# Redesigning a nanobody against RsfS

The target is ribosomal silencing factor RsfS from a Tissierellia bacterium.

Target sequence: MNSNDIARLMMKKLKERQGEDLLAYDISTASLGADVLVIATGRNTRHASALADELAELGRDSGLTLASREGRASGGWILLDFESIIVNVLDPQNRDYYALERLWKEYPLLDESSQY

Starting nanobody, numbered sequentially along the chain: QVQLVESGGGLAQAGGSLRLSCAASGRGFSRYAMAWFRQPPGKEREFVAAGNWDESITYYADSVKGRFTISRDNAKNTVYLQMNSLKPEDTAVYYCAARALYVGRSEDDYDYWGQGTQVTVSS

Modelled complex:
């Protein structure tokens, strides 16, 4: 599976586990060496952590290497770096405050149609 | 995980220059935002400069703007702080800091820190 296919599996898993405000950007042109950036919101810090755990497992099962898991658990922002895919899972307060999609809005969404 | 080690500190005269280096070890350096903070004697640590992975977004504290320049060399896993027109008020321990992707101006934004390097500017 290529990075886009794995990211789509991640988006499906996030939806199944009731993640909110899900976005996947094609960032292959951002000079980061990554293809996709995923943003998701959990209901609270515990749910955000559970979503991140699920994605760490899915990434491993899909053959990705989890290069790092970063963020502040007390701050409710978790970053998973799978090298080709970067995932951000946030609680609602941090999602609203940081508005990460403003940084990435110039990049195309992975799927413009609702295929999740 | 990234480990950071600062170097290049020392004694300088007012009006002089120094260049600090921060060597990073570990994978993924090219995906980190990097920052410099400093702690003057008897004061709290304060923001100096920060830049994202490609330097398209940089921030400087007002007190150093126009005199200090943050830069990086991703091939060498190194970030720099070029300090020109040094003032005695620039005397501090300088710290390098990192976090994945997103540049910030607060200490709380950064997850990885070096041990610091002393800069002393005499009049």
């Amino acid at each position: 599976m290529n990075s886009n296919d794995i990211a789509r599996l991640m988006m499906k898993k996030l939806k199944e586990r009731q993640g909110e405000d899900l976005l996947a950007y094609d960032i292959s042109t951002a000079s980061l060496g990554a293809d996709v950036l995923v943003i998701a919101t959990g209901r609270n810090t515990r749910h955000a952590s559970a979503l991140a755990d699920e994605l760490a497992e899915l990434g491993r099962d899909s053959g990705l290497t989890l290069a790092s898991r970063e963020g502040r658990a007390s701050g409710g922002w978790i970053l998973l770096d799978f090298e080709s895919i970067i995932v951000n899972v946030l609680d609602p307060q941090n999602r609203d405050y940081y508005a990460l999609e403003r940084l990435w809005k110039e990049y195309p969404l992975l799927d413009e149609s609702s295929q999740y | 995980q990234v480990q950071l080690v600062e170097s290049g500190g020392g004694l300088a005269q007012a009006g002089g220059s120094l260049r600090l280096s921060c060597a990073a070890s570990g994978r993924g350096f090219s995906r980190y935002a990097m920052a410099w903070f400093r702690q003057p004697p008897g004061k709290e640590r304060e923001f100096v400069a920060a830049g994202n992975w490609d330097e398209s977004i940089t921030y400087y504290a007002d007190s150093v703007k126009g005199r200090f320049t943050i830069s990086r060399d991703n091939a060498k896993n190194t970030v720099y702080l070029q300090m020109n027109s040094l003032k005695p008020e620039d005397t501090a321990v300088y710290y390098c800091a990192a976090r994945a992707l997103y540049v910030g101006r607060s200490e709380d934004d950064y997850d990885y820190w070096g041990q610091g390097t002393q800069v002393t500017v005499s009049s």

All structures here are computer models, and every effect on binding is predicted from them rather than measured.

## L101R

What does L101R do in the nanobody's CDR3? Predicted affinity is much lower. The leucine rests against target L32, L79 and I86, while the arginine variant cannot be placed reliably. Burying a charge among these hydrophobic side chains is probably costly. The starting design remains the reference, the best design so far.

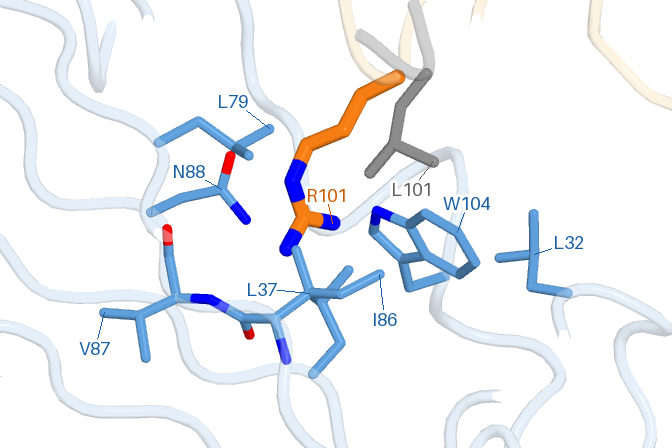
L101R laid onto the earlier pose near target L32, L79 and I86, with the old side chain gray, the new one orange and target residues blue. Each close-up shows one of several predicted models, with close polar atoms joined by dashes; the discussion ignores those that don't recur across predictions.

## Y102P/D111W

How do Y102P and D111W fare in CDR3? The pair underperforms in silico and is dropped. Binder Y102 touches target W77, L100, L103 and W104 and hydrogen-bonds to N88 and W104, which proline could hardly reproduce. Binder D111 sits near the like charge of target E70. With no dependable model of the variant, neither substitution can be singled out.

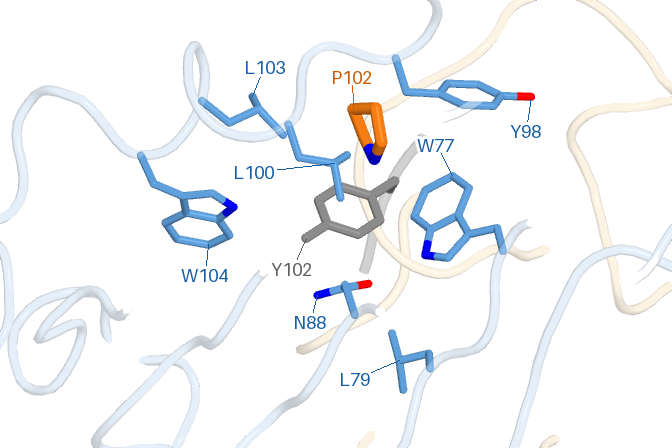
Y102P near target W77, N88, L100, L103 and W104.

## A100L

What about A100L, a larger side chain in CDR3? Predicted affinity is essentially unchanged, so alanine stays. The leucine keeps alanine's contact with target L79 and also reaches E70. Meanwhile, binder L101 loses touch with target L79 and binder Y102 gains it, suggesting that packing is mostly redistributed.

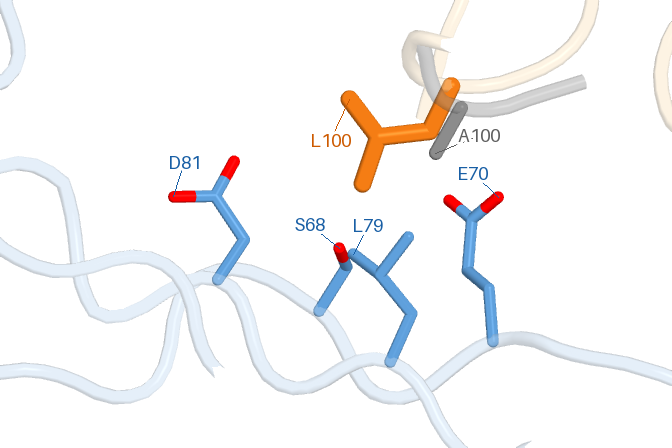
A100L beside target E70 and L79.

## S30W/Y32N/Y102L

What happens with S30W and Y32N in CDR1, plus Y102L? The predicted effect is negative, and the reference stands. Binder S30 only grazes target L32, but binder Y32 touches and hydrogen-bonds to target E70, and binder Y102 is deeply engaged. Losing either tyrosine could matter, though the variant's placement is too uncertain to tell.

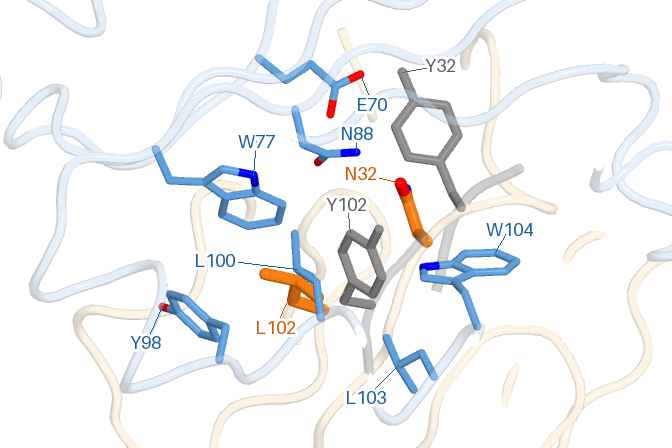
Y102L and Y32N with target E70, W77, N88 and W104.

## D54N/D111S

How does the nanobody respond to D54N in CDR2 and D111S? The pair outperforms in silico and becomes the reference. Binder position 54 makes no lasting contact either way. Serine at 111 removes a negative charge near target E70, and the backbone of binder A100 gains a hydrogen bond to that glutamate. Relieved repulsion is a plausible cause, although neither substitution is tested alone.

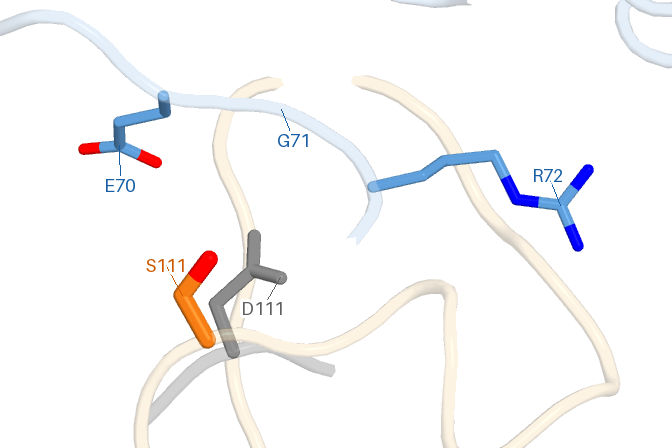
D111S near target E70, G71 and R72.

## L101V

What comes of shortening a CDR3 side chain with L101V? Predicted affinity is higher, and valine is carried forward. The leucine touches target L32, L79, I86 and W104, whereas valine keeps only I86 and W104. Binder R31 also loses its hydrogen bond to the backbone of target L32. Valine preserves the site's hydrophobic character, but these contact losses do not explain the gain.

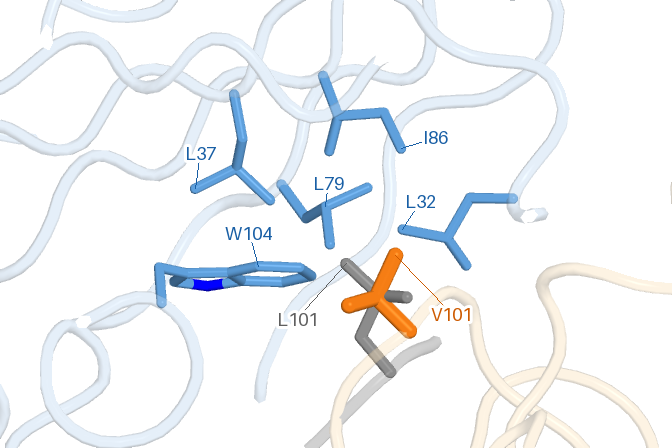
L101V among target L32, L79, I86 and W104.

## R99A/A100L

What do R99A and A100L do together in CDR3? They are predicted to destabilize the complex and are discarded. Binder R99 lies against target W77, a contact alanine loses. The new leucine touches target L79 and D81, and its backbone hydrogen bond goes to target R72 instead of E70. Binder D109 also loses its salt bridge to target R72, suggesting that the loop shifts unfavorably.

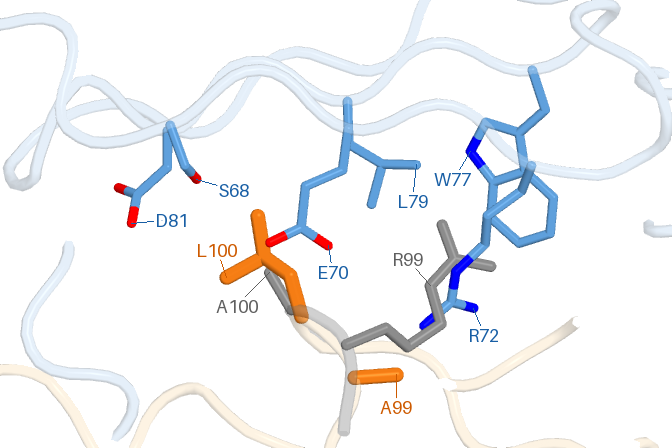
R99A and A100L near target E70, R72, W77, L79 and D81.

## S30T/Y102I

Where does S30T/Y102I leave the design? Predicted affinity is lower, so neither is kept. Binder position 30 only brushes target S31 and L32 with either side chain. Isoleucine at 102 retains target W77 and L100 but gives up L79, N88, L103 and W104, including the hydrogen bond. Despite new contacts elsewhere, the missing ring and hydroxyl seem the likelier cause.

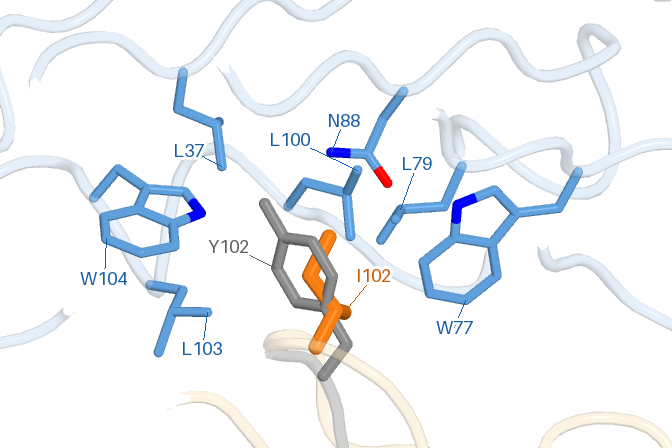
Y102I among target W77, N88, L100, L103 and W104.

## N52K/S106R

What is the effect of adding positive charges with N52K in CDR2 and S106R in CDR3? The prediction is about level, and the reference is unchanged. Binder position 52 has no persistent contact before or after. At 106, a serine that skims target R72 gives way to a like charge beside it. The flexible arginines may be able to avoid much of the repulsion.

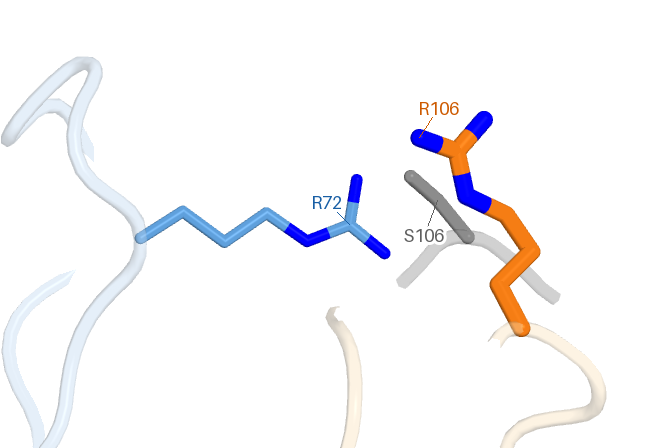
S106R next to target R72.

## R99A

And R99A on its own? It underperforms badly in silico and is rejected. Alanine removes the long side chain lying against target W77, and the model no longer settles on a reliable arrangement. Arginine's flat, charged end suits an aromatic ring, so it may help seat CDR3. The milder loss with R99A/A100L suggests that leucine partly compensates there.

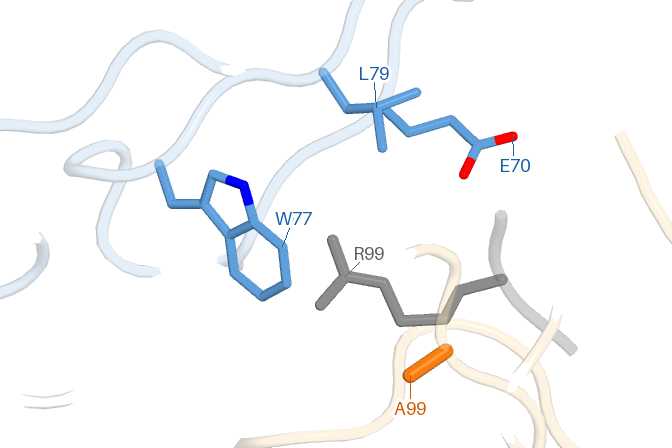
R99A near target E70, W77 and L79.

## R31K/I57V/Y102S

How does R31K/I57V/Y102S, with a substitution in each CDR, turn out? The predicted effect is strongly negative, and the reference holds. Binder R31 touches target L32 and E83 and forms a salt bridge with D81, while binder I57 just reaches target L103. Serine at 102 probably leaves much of the tyrosine's pocket empty, but the variant has no trustworthy model and the three effects cannot be separated.

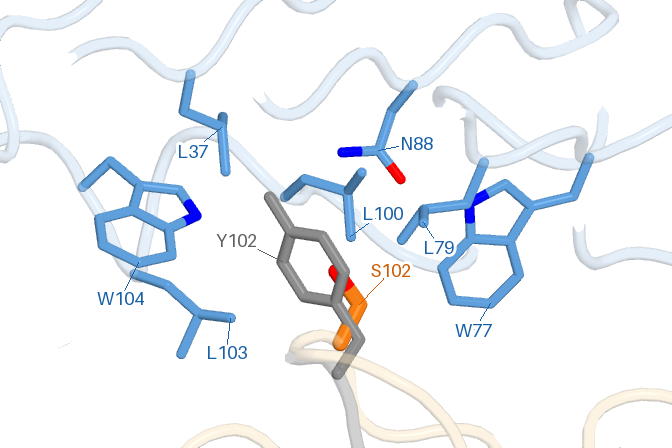
Y102S near target W77, N88, L100, L103 and W104.

## Y102W

What about a different aromatic, Y102W? Predicted affinity is far lower, so tyrosine stays. Tryptophan still touches target N88, L100, L103 and W104 and adds Y98, but loses W77, L79 and the hydrogen bond to W104. This single substitution suggests that an aromatic ring is not enough: the pocket seems to favor tyrosine's shape and hydroxyl.

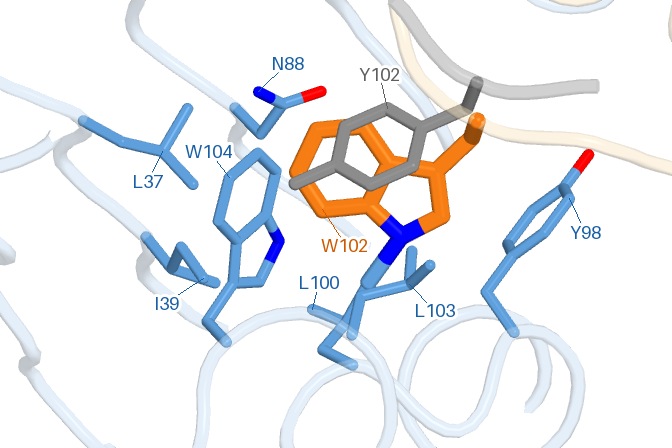
Y102W among target N88, Y98, L100, L103 and W104.

## A100S/E107A/S111A

What follows from A100S, E107A and S111A, all in CDR3? They are predicted to stabilize the complex greatly, and the variant becomes the reference. Binder S100 keeps alanine's backbone hydrogen bond to target E70 and its contact with L79, and adds hydrogen bonds to E70 and D81. Binder R99 gains a salt bridge to target E70, and binder R31 a backbone-to-backbone hydrogen bond with target L32.

Binder position 107 has no stable contact in either form, and 111 touches target E70 as serine or alanine. A small hydroxyl serving the acidic patch is an appealing explanation, but the credit belongs to the trio.

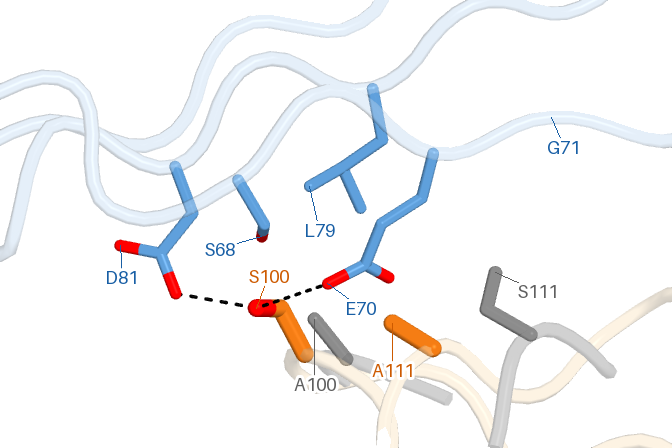
A100S and S111A near target E70, L79 and D81.

## R99M

How does R99M, long but uncharged, compare? Predicted affinity falls sharply, and arginine is retained. Methionine loses the salt bridge to target E70 and only brushes E70 and W77. Binder S30 and R31 also lose their hydrogen bonds to the backbone of target L32. Taken with R99A, this suggests that the position needs arginine's charged end as well as its length.

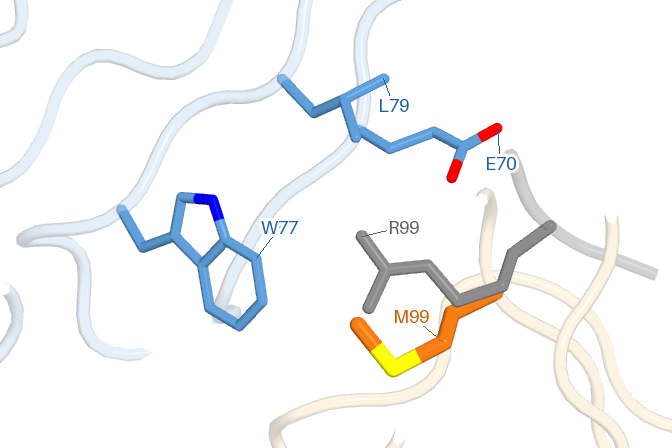
R99M near target E70, W77 and L79.

## Y102R

What does Y102R bring? It underperforms by a wide margin in silico and is set aside. In the reference, the tyrosine nestles among target L37, W77, L100 and L103 and hydrogen-bonds to W104. The arginine variant has no dependable placement, plausibly because a charge is poorly suited to so hydrophobic a pocket.

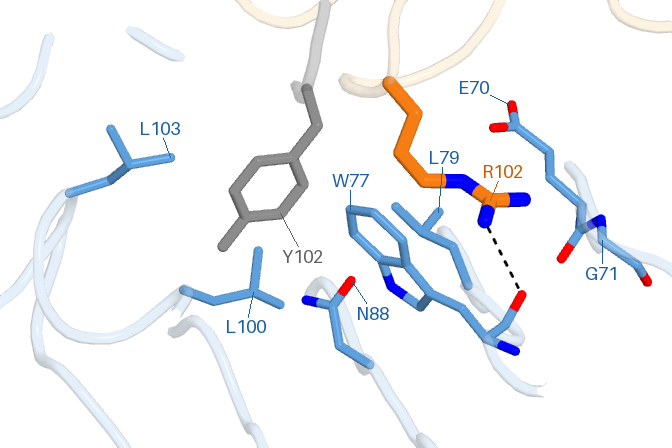
Y102R near target W77, L79, L100 and L103.

## S30Q

Does S30Q in CDR1 make a difference? The predicted effect is roughly neutral, and serine stays. Glutamine still touches target L32, but binder positions 30 and 31 both lose their hydrogen bonds to its backbone. Those bonds appear to contribute little here, perhaps because water can replace them.

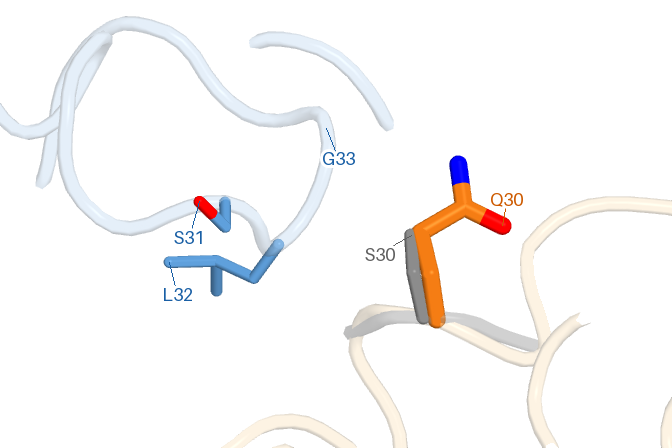
S30Q beside target S31, L32 and G33.

## V101M/Y102Q/Y112V

What is the result of V101M/Y102Q/Y112V in CDR3? The set is predicted to destabilize the complex severely and is not adopted. Methionine adds target L32 to valine's contacts with I86 and W104. Glutamine remains in the tyrosine's pocket but loses target L37 and the hydrogen bond to W104. Valine at 112 loses a hydrogen bond to the backbone of target A67, and binder R27 its salt bridge to target E83. Any of the substitutions could contribute.

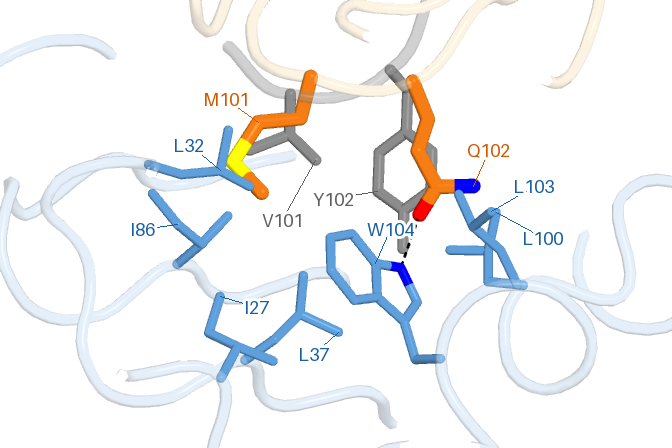
V101M and Y102Q near target L32, L37, I86 and W104.

## What this target wants from a binder

The best design comes from round 13 and far outperforms the start in silico, with a confidently modelled interface. It carries D54N, A100S, L101V, E107A and D111A, the last by way of serine.

Final sequence: QVQLVESGGGLAQAGGSLRLSCAASGRGFSRYAMAWFRQPPGKEREFVAAGNWNESITYYADSVKGRFTISRDNAKNTVYLQMNSLKPEDTAVYYCAARSVYVGRSADDYAYWGQGTQVTVSS

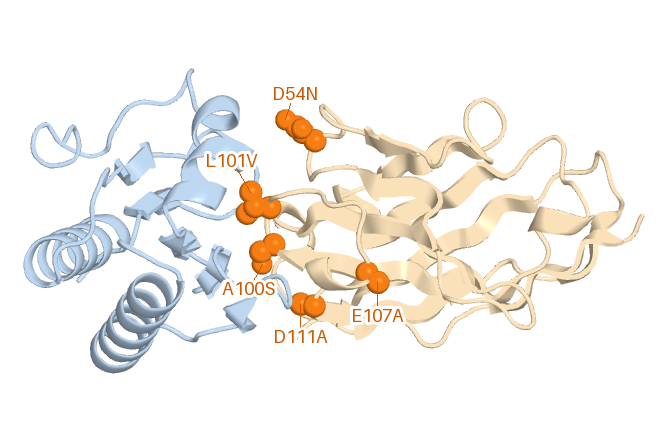
The final complex, with the target pale blue, the binder pale orange and side chains that differ from the start as orange spheres.

The predictions favor an interface centered on binder positions 99 to 102. They prefer arginine at 99, paired with target E70, and a compact hydrophobic valine at 101, against target I86 and W104. At 102 they favor tyrosine, set among target L37, W77, L100 and L103 and hydrogen-bonded to W104. Every variant replacing it fares worse, though only tryptophan and arginine are tested alone.

The acidic target residues E70 and D81 appear to suit serine at binder position 100, with a small neutral residue at 111. Both preferences come from combined substitutions.

Supporting contacts are present in the best model but not tested individually. Binder R27, R31 and D109 form salt bridges with target E83, D81 and R72, respectively. Binder W53 lies against target L32, L103 and W104, and binder Y112 hydrogen-bonds to the backbone of target A67.

Binder positions 30, 52 and 106 look more tolerant. The predictions argue against putting arginine at 101 or 102, enlarging the ring at 102, removing the arginine at 99 and, more tentatively, placing an acid beside target E70.